Designing a minibinder against an ArsR family regulator

The target is a DNA-binding transcriptional regulator of the ArsR family from Micrococcales, or possibly one domain of it.

Target sequence: MIWSQSGKTREIDLQVRTLAHPGRSELRLDAVLSALSDPVRRQIVSQLADVPGEQACSAFQLPVSKSTSTHHFRVLREAGVIEQHYRGTAILNSLRAADLEAQFPGLLRAVLQAAIKEASATATAARPQAGQLNAEV

Starting binder sequence: QKKRLSKKEAEKYLRAMRKQLKKAFKRYKKNKAKGNKYAAEISYYNYLYLYYSYKYYYRAYKQ

All structures and effects on binding described here are computed estimates, untested by experiment.

1. Is the Tyr49Phe, Tyr52Phe variant worth pursuing? Result: Not for binding, which is predicted to be about unchanged. Both edits remove a hydroxyl from the binder's second helix. Position 49 loses its hydrogen bond to target Arg42 and its contact with Pro39, keeping Gln43. Position 52 loses its hydrogen bond to the target's Ala123 backbone and now rests on that residue alone. The binder shifts, and neither bond seems essential. The starting design remains the current lead.

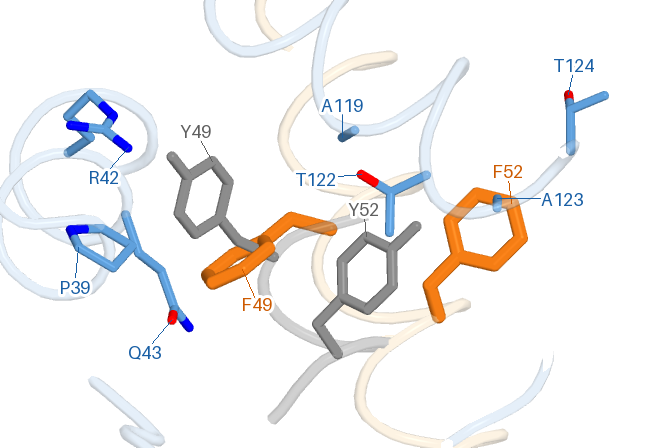
Tyr49Phe and Tyr52Phe near target Arg42, Gln43 and Ala123, with old side chains gray, new ones orange and target residues blue. In every panel, a dashed line is a polar contact in that particular model; the description keeps to bonds found in a majority of the models.

2. How would you describe the impact of Ile42Tyr with Tyr52Phe? Result: Positive, by prediction. Tyr42 keeps the isoleucine's contacts with target Ala49 and Leu112 but leaves Asp50. As the binder repositions, Phe52 lies along target Ile116, Ala119, Ser120 and Ala123, and binder Tyr45 gains a hydrogen bond to Gln113. The rings may suit these largely nonpolar surfaces, though neither edit is tested alone. Both are carried forward.

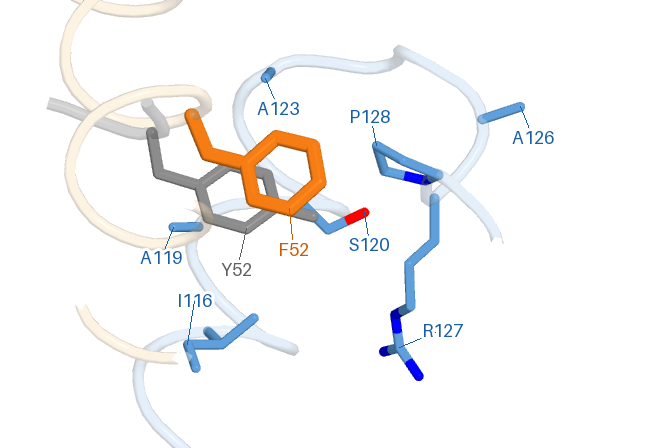
Tyr52Phe beside target Ile116, Ala119, Ser120 and Ala123, with the old binder laid onto the new pose.

3. Suppose we introduce Ser43Lys and Tyr45Gln. What happens to binding? Result: It is predicted to decrease. In the current lead, Ser43 hydrogen-bonds to target Asp50, while Tyr45 lies against Gln113 and Ile116. The variant has no reliable placement, so its contacts are unknown. Lysine may be too long for the serine's spot despite its complementary charge, or glutamine may replace the ring poorly.

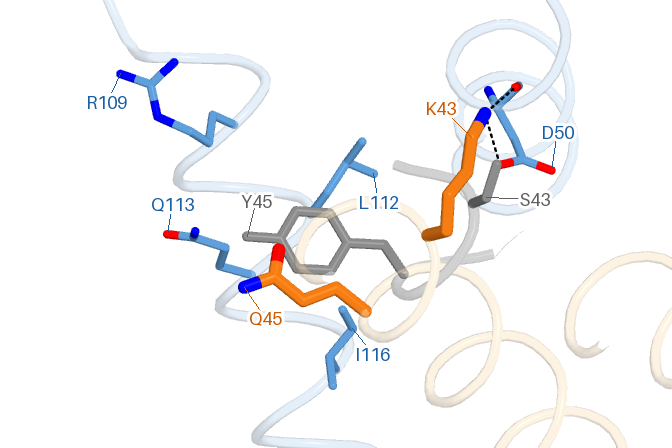
Ser43Lys and Tyr45Gln with target Asp50, Gln113 and Ile116.

4. True or false: the Tyr45Phe, Lys55Leu variant binds less tightly than the current lead. Result: False; it is predicted to bind more tightly. Phe45 gives up the hydrogen bond to target Gln113 but still lies against Gln113 and Ile116, adding Arg109 as the binder shifts. Leu55 settles against target Ala123, which the lysine only grazed. Better nonpolar packing at either site could explain the gain. Both edits join the lead.

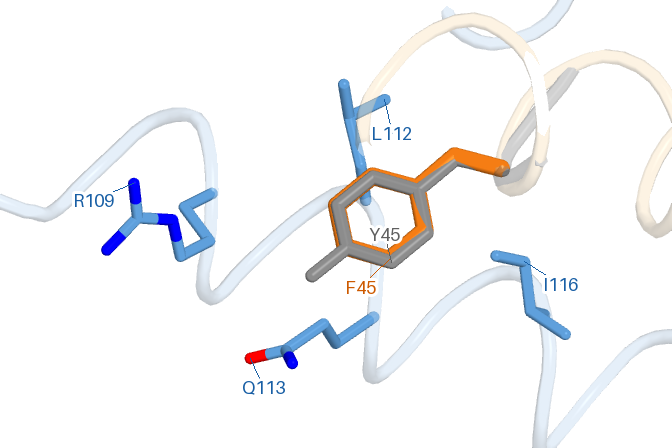
Tyr45Phe among target Arg109, Leu112, Gln113 and Ile116.

5. Is the Arg27Met, Tyr49Lys variant worth pursuing? Result: No, it is predicted to bind far worse. Arg27, on the binder's first helix, forms a salt bridge with target Asp50, which methionine cannot do. Tyr49 reaches target Arg42, Gln43, Ala115, Ile116 and Ala119 and hydrogen-bonds to the Pro39 backbone. Lysine would bring positive charge into this partly nonpolar pocket, next to an arginine. No dependable complex emerges, and either edit could be responsible.

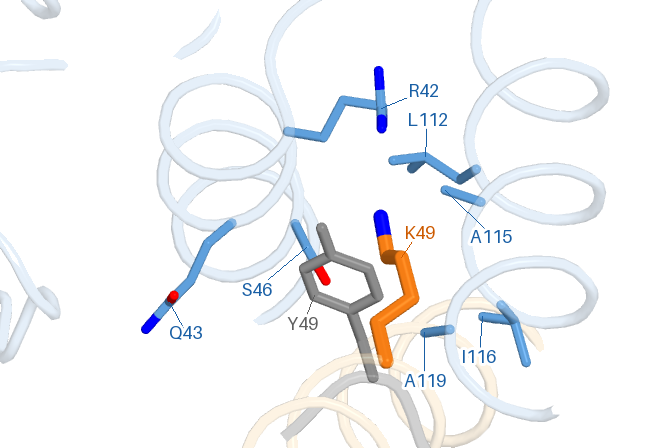
Tyr49Lys near target Arg42, Gln43, Ile116 and Ala119, with the variant laid onto the earlier design's pose.

6. What is the impact of Tyr42Leu with Tyr49Arg? Result: Strongly negative, according to the prediction. The edits remove one ring from target Ala49 and Leu112 and another from the pocket beside target Arg42, and the binder's position becomes uncertain. Both variants with a positive charge at 49 fare badly, whereas phenylalanine was tolerated. That suggests a preference for an uncharged ring, although each came with a second edit.

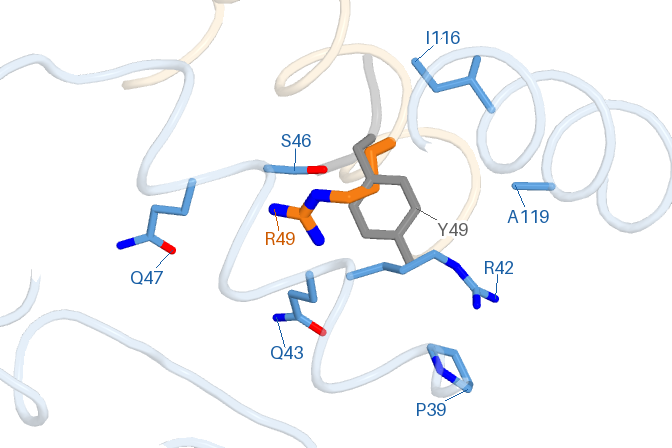
Tyr49Arg among target Pro39, Arg42, Gln43, Ile116 and Ala119.

7. If we introduce Tyr56Gly alone, what happens to binding? Result: Predicted binding increases. Tyr56, late in the binder's second helix, rests on target Thr122 and Ala123, while glycine only brushes Ala123. The credit belongs to this single edit, yet lost contact does not explain a gain, and glycine usually destabilizes helices. Perhaps the ring crowded this part of the target. Gly56 is carried forward.

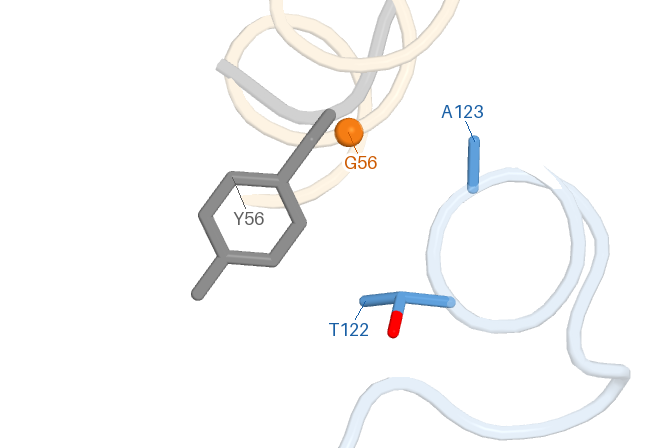
Tyr56Gly beside target Thr122 and Ala123.

8. True or false: the Leu5Met, Lys62Arg variant binds less tightly than the current lead. Result: False; predicted binding is roughly equal. Position 5 lies in a binder loop and position 62 near the end of the second helix. Neither holds a lasting contact with the target before or after, and both swaps preserve the side chain's character, so little change makes sense. The lead stands.

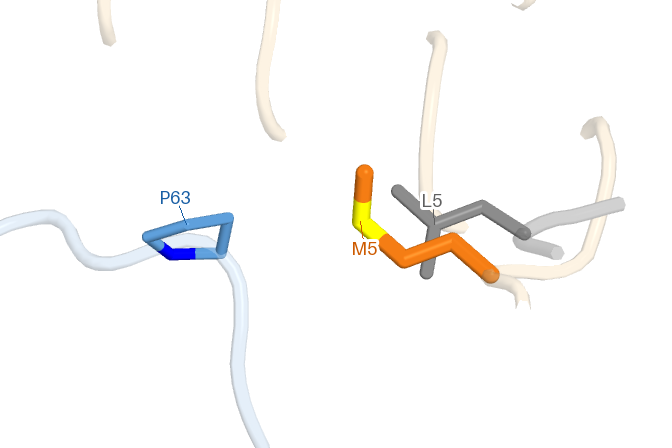
Leu5Met shown with target Pro63.

9. Is the Arg4Asp, Phe52Tyr variant worth pursuing? Result: Not for binding, where the prediction hardly moves. Tyr52 covers the same target residues as phenylalanine: Ile116, Ala119, Ser120 and Ala123. The binder shifts, bringing its Asp4 and Leu5 against target Val64, while its Arg59 loses a hydrogen bond to the Ala125 backbone and nears the like-charged Arg127. These changes may cancel, and position 52 appears to accept either ring. Neither edit is kept.

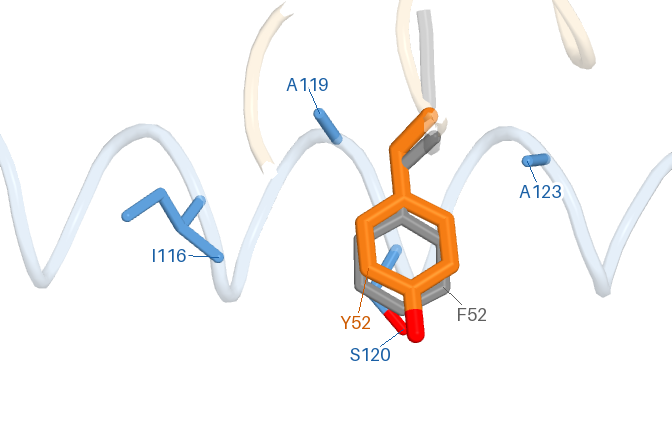
Phe52Tyr against target Ile116, Ala119, Ser120 and Ala123.

10. How would you describe the impact of Ala24Ser with Tyr42Glu? Result: Very negative for predicted binding. Ser24 hydrogen-bonds to target Asp50, which the alanine hardly reached, and Glu42 forms a salt bridge with target Arg109. But the binder moves, and its Ser43 and Glu41 lose their own bonds to those same partners. Position 42 also leaves target Ala49 and Leu112. The new polar bonds seem merely to replace old ones, at the cost of nonpolar packing.

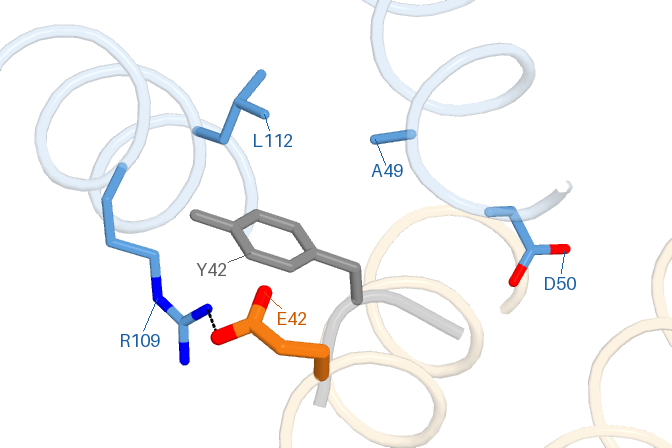
Tyr42Glu with target Ala49, Asp50, Arg109 and Leu112.

11. Suppose we introduce Tyr42Leu and Tyr57Leu. What happens to binding? Result: The modelled binding decreases. Leu42 still touches target Ala49 but no longer Leu112, and Leu57 loses the tyrosine's contact with target Pro63. The binder shifts, and its Arg59 lets go of the Ala125 backbone. Leucine is nonpolar but may lack the reach of a ring at one or both sites.

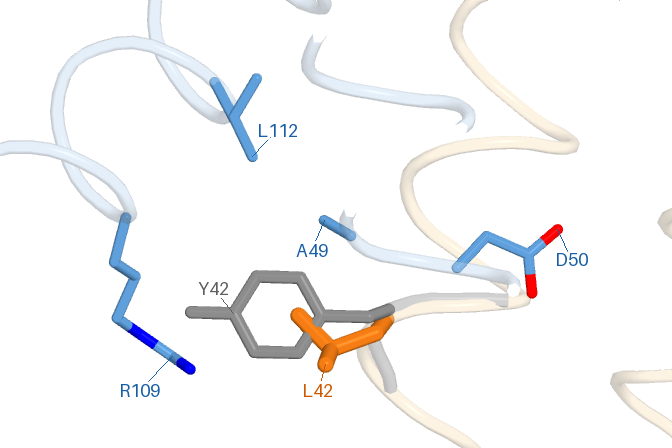
Tyr42Leu near target Ala49 and Leu112.

12. True or false: the Tyr13Leu, Tyr57Trp variant binds less tightly than the current lead. Result: True, it is predicted to bind much less tightly. Tyr13, on the binder's first helix, covers target Leu62 and Pro63, whereas leucine reaches only Pro63. Trp57 rests on Pro63 as the tyrosine did. So small a change in contacts does not account for so large a drop, and either edit may be the cause.

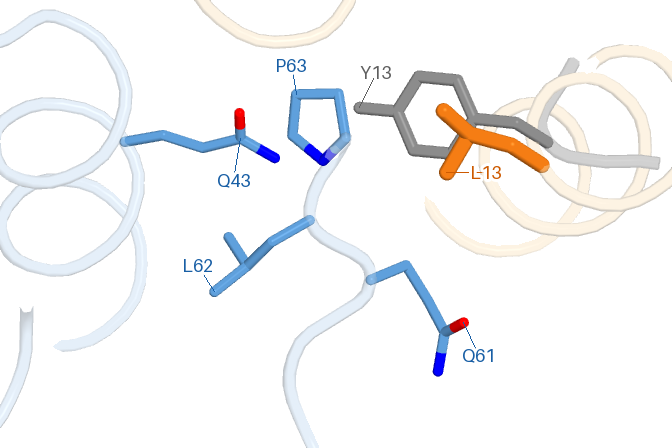
Tyr13Leu beside target Gln61, Leu62 and Pro63.

13. Is the Ala24Met variant worth pursuing? Result: No, its predicted binding is far worse. Ala24, on the binder's first helix, only just reaches target Asp50, and with methionine the binder finds no convincing position. This edit alone is responsible. A long nonpolar side chain probably crowds Asp50 and disturbs its bonds to binder Arg27 and Ser43. A light contact need not mean spare room.

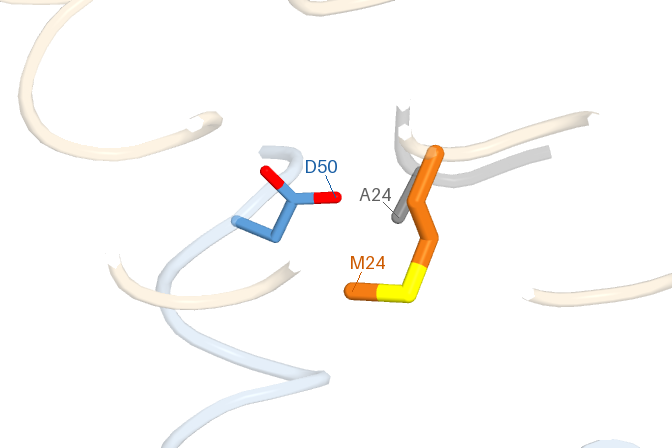
Ala24Met next to target Asp50.

14. What is the impact of Ser53Leu with Lys62Arg? Result: Positive, as modelled. Ser53 only skims target Ala119, while Leu53 lies against target Gln43. Binder Tyr49 loses its hydrogen bond to the Pro39 backbone, apparently at little cost. Position 62 remains out of steady contact, and Lys62Arg was already part of a neutral variant, so the leucine's packing is the likelier source of the gain. Both edits enter the lead.

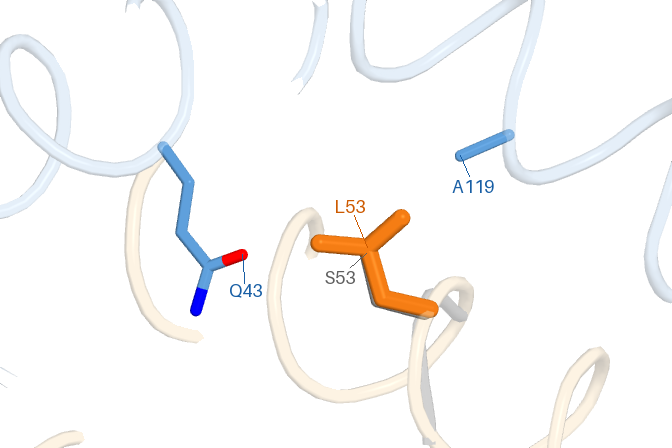
Ser53Leu with target Gln43 and Ala119.

15. If we introduce Ala10Ile and Ser43Tyr, what happens to binding? Result: It is predicted to fall sharply. Ala10 has no regular target partner, while Ser43 hydrogen-bonds to target Asp50. The variant cannot be placed with confidence. Both larger residues tried at 43 accompany a loss, suggesting a tight space, although Ile10 could also disturb the binder's own fold.

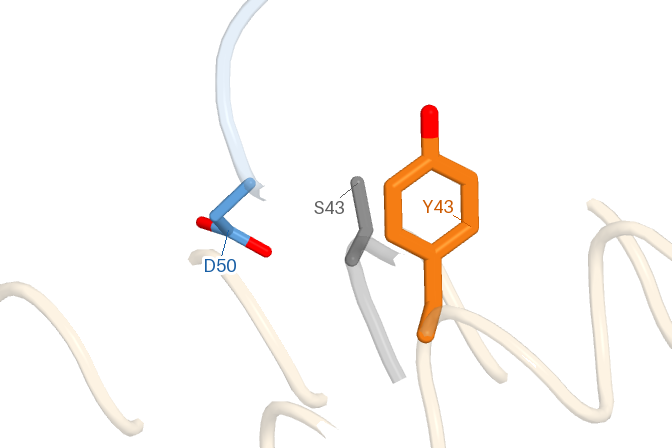
Ser43Tyr beside target Asp50.

16. True or false: the Gln20Arg, Leu50Pro variant binds less tightly than the current lead. Result: True, and by a wide margin in the prediction. Binder position 20 leaves target Gln61 and hydrogen-bonds to Gln47 instead. Pro50 touches target Gln43 as leucine did, but the binder shifts, and its Asn46 and Arg59 lose hydrogen bonds to Ser46 and the Ala125 backbone. Proline lacks the backbone hydrogen a helix needs, so distortion of the main binding helix is plausible, though Arg20 may contribute.

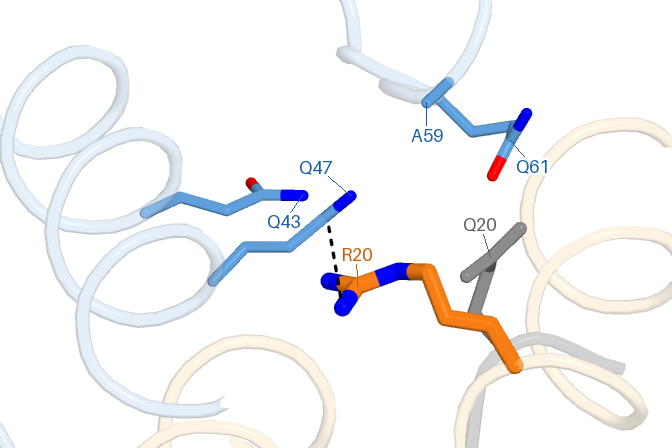
Gln20Arg among target Gln43, Gln47, Ala59 and Gln61.

17. Is the Leu53Phe, Tyr57Trp variant worth pursuing? Result: No, it is expected to bind far worse. In the current lead, Leu53 rests on target Gln43, and Tyr57 now lies against target Gln132 and Leu133. Enlarging both leaves no trustworthy arrangement of the complex. Tryptophan at 57 has now appeared in two large losses, making its bulk a suspect, but Phe53 may also be too big.

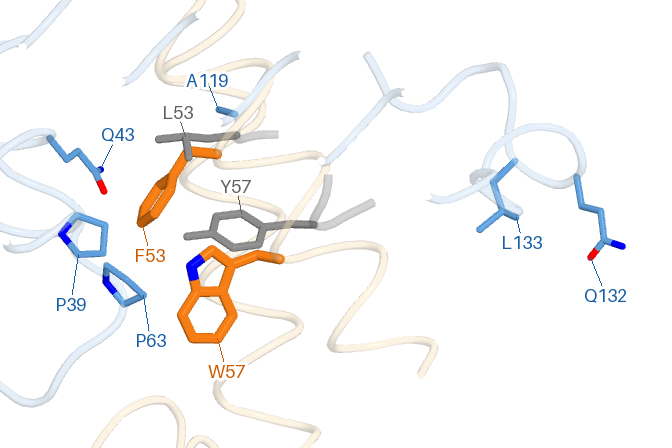
Leu53Phe and Tyr57Trp with target Gln43, Pro63, Gln132 and Leu133.

18. How would you describe the impact of Lys2Pro with Leu5Met? Result: Negligible, by prediction. Pro2 loses the lysine's contact with target Asn134, and position 5 trades glancing contact with target Leu133 and Ala135 for an equally faint one with Pro63. Binder Arg59 also loses its bond to the Ala125 backbone. These peripheral contacts seem to matter little, and the lead stands.

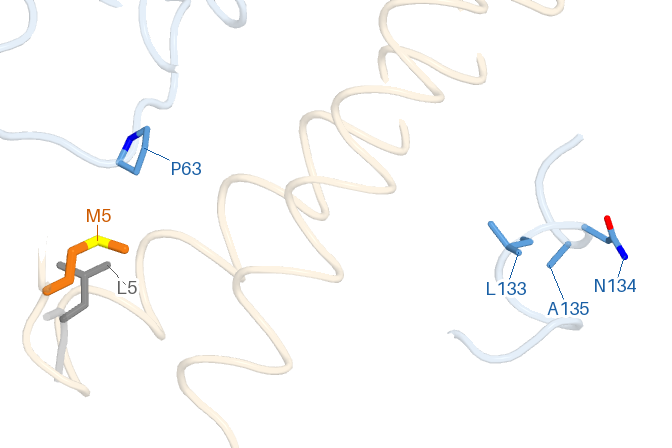
Leu5Met with target Pro63, Leu133, Asn134 and Ala135.

The best design overall is variant 14, which carries Ile42Tyr, Tyr45Phe, Tyr52Phe, Ser53Leu, Lys55Leu, Tyr56Gly and Lys62Arg. It is predicted to bind far better than the starting design, with a confidently modelled interface.

Final binder sequence: QKKRLSKKEAEKYLRAMRKQLKKAFKRYKKNKAKGNKYAAEYSYFNYLYLYFLYLGYYRAYRQ

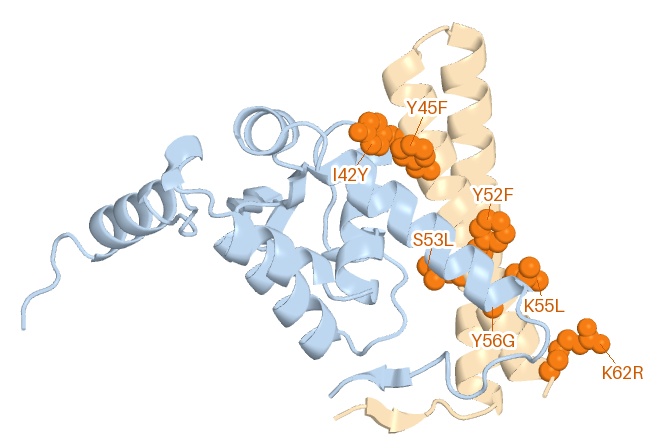
The whole final complex, with the target pale blue, the binder pale orange and side chains that differ from the start as orange spheres.

What does this target want from a binder? The predictions favor an intact second helix that lays uncharged rings along the target: Tyr42 on Ala49 and Leu112, Phe45 on Arg109, Gln113 and Ile116, Tyr49 between Arg42 and Ile116, and phenylalanine or tyrosine at 52 along Ile116 to Ala123. They also favor leucines at 53 and 55, against target Gln43 and Ala123, and glycine over tyrosine at 56. At the edges, they support keeping binder Tyr13 on target Leu62 and Pro63, and binder Tyr57 near target Gln132 and Leu133.

The favored polar contacts center on target Asp50, held by binder Arg27, Ser43 and Asn46, with a small alanine at 24 nearby. Binder Glu41 adds a salt bridge to target Arg109, while binder positions 2, 4, 5 and 62 appear tolerant.

The predictions argue against bulk at binder positions 24 and 43, charge at 42 or 49, leucine at 42, proline within the binding helix and tryptophan at 57. Only the warning about methionine at 24 rests on an isolated edit; the others are inferred from pairs.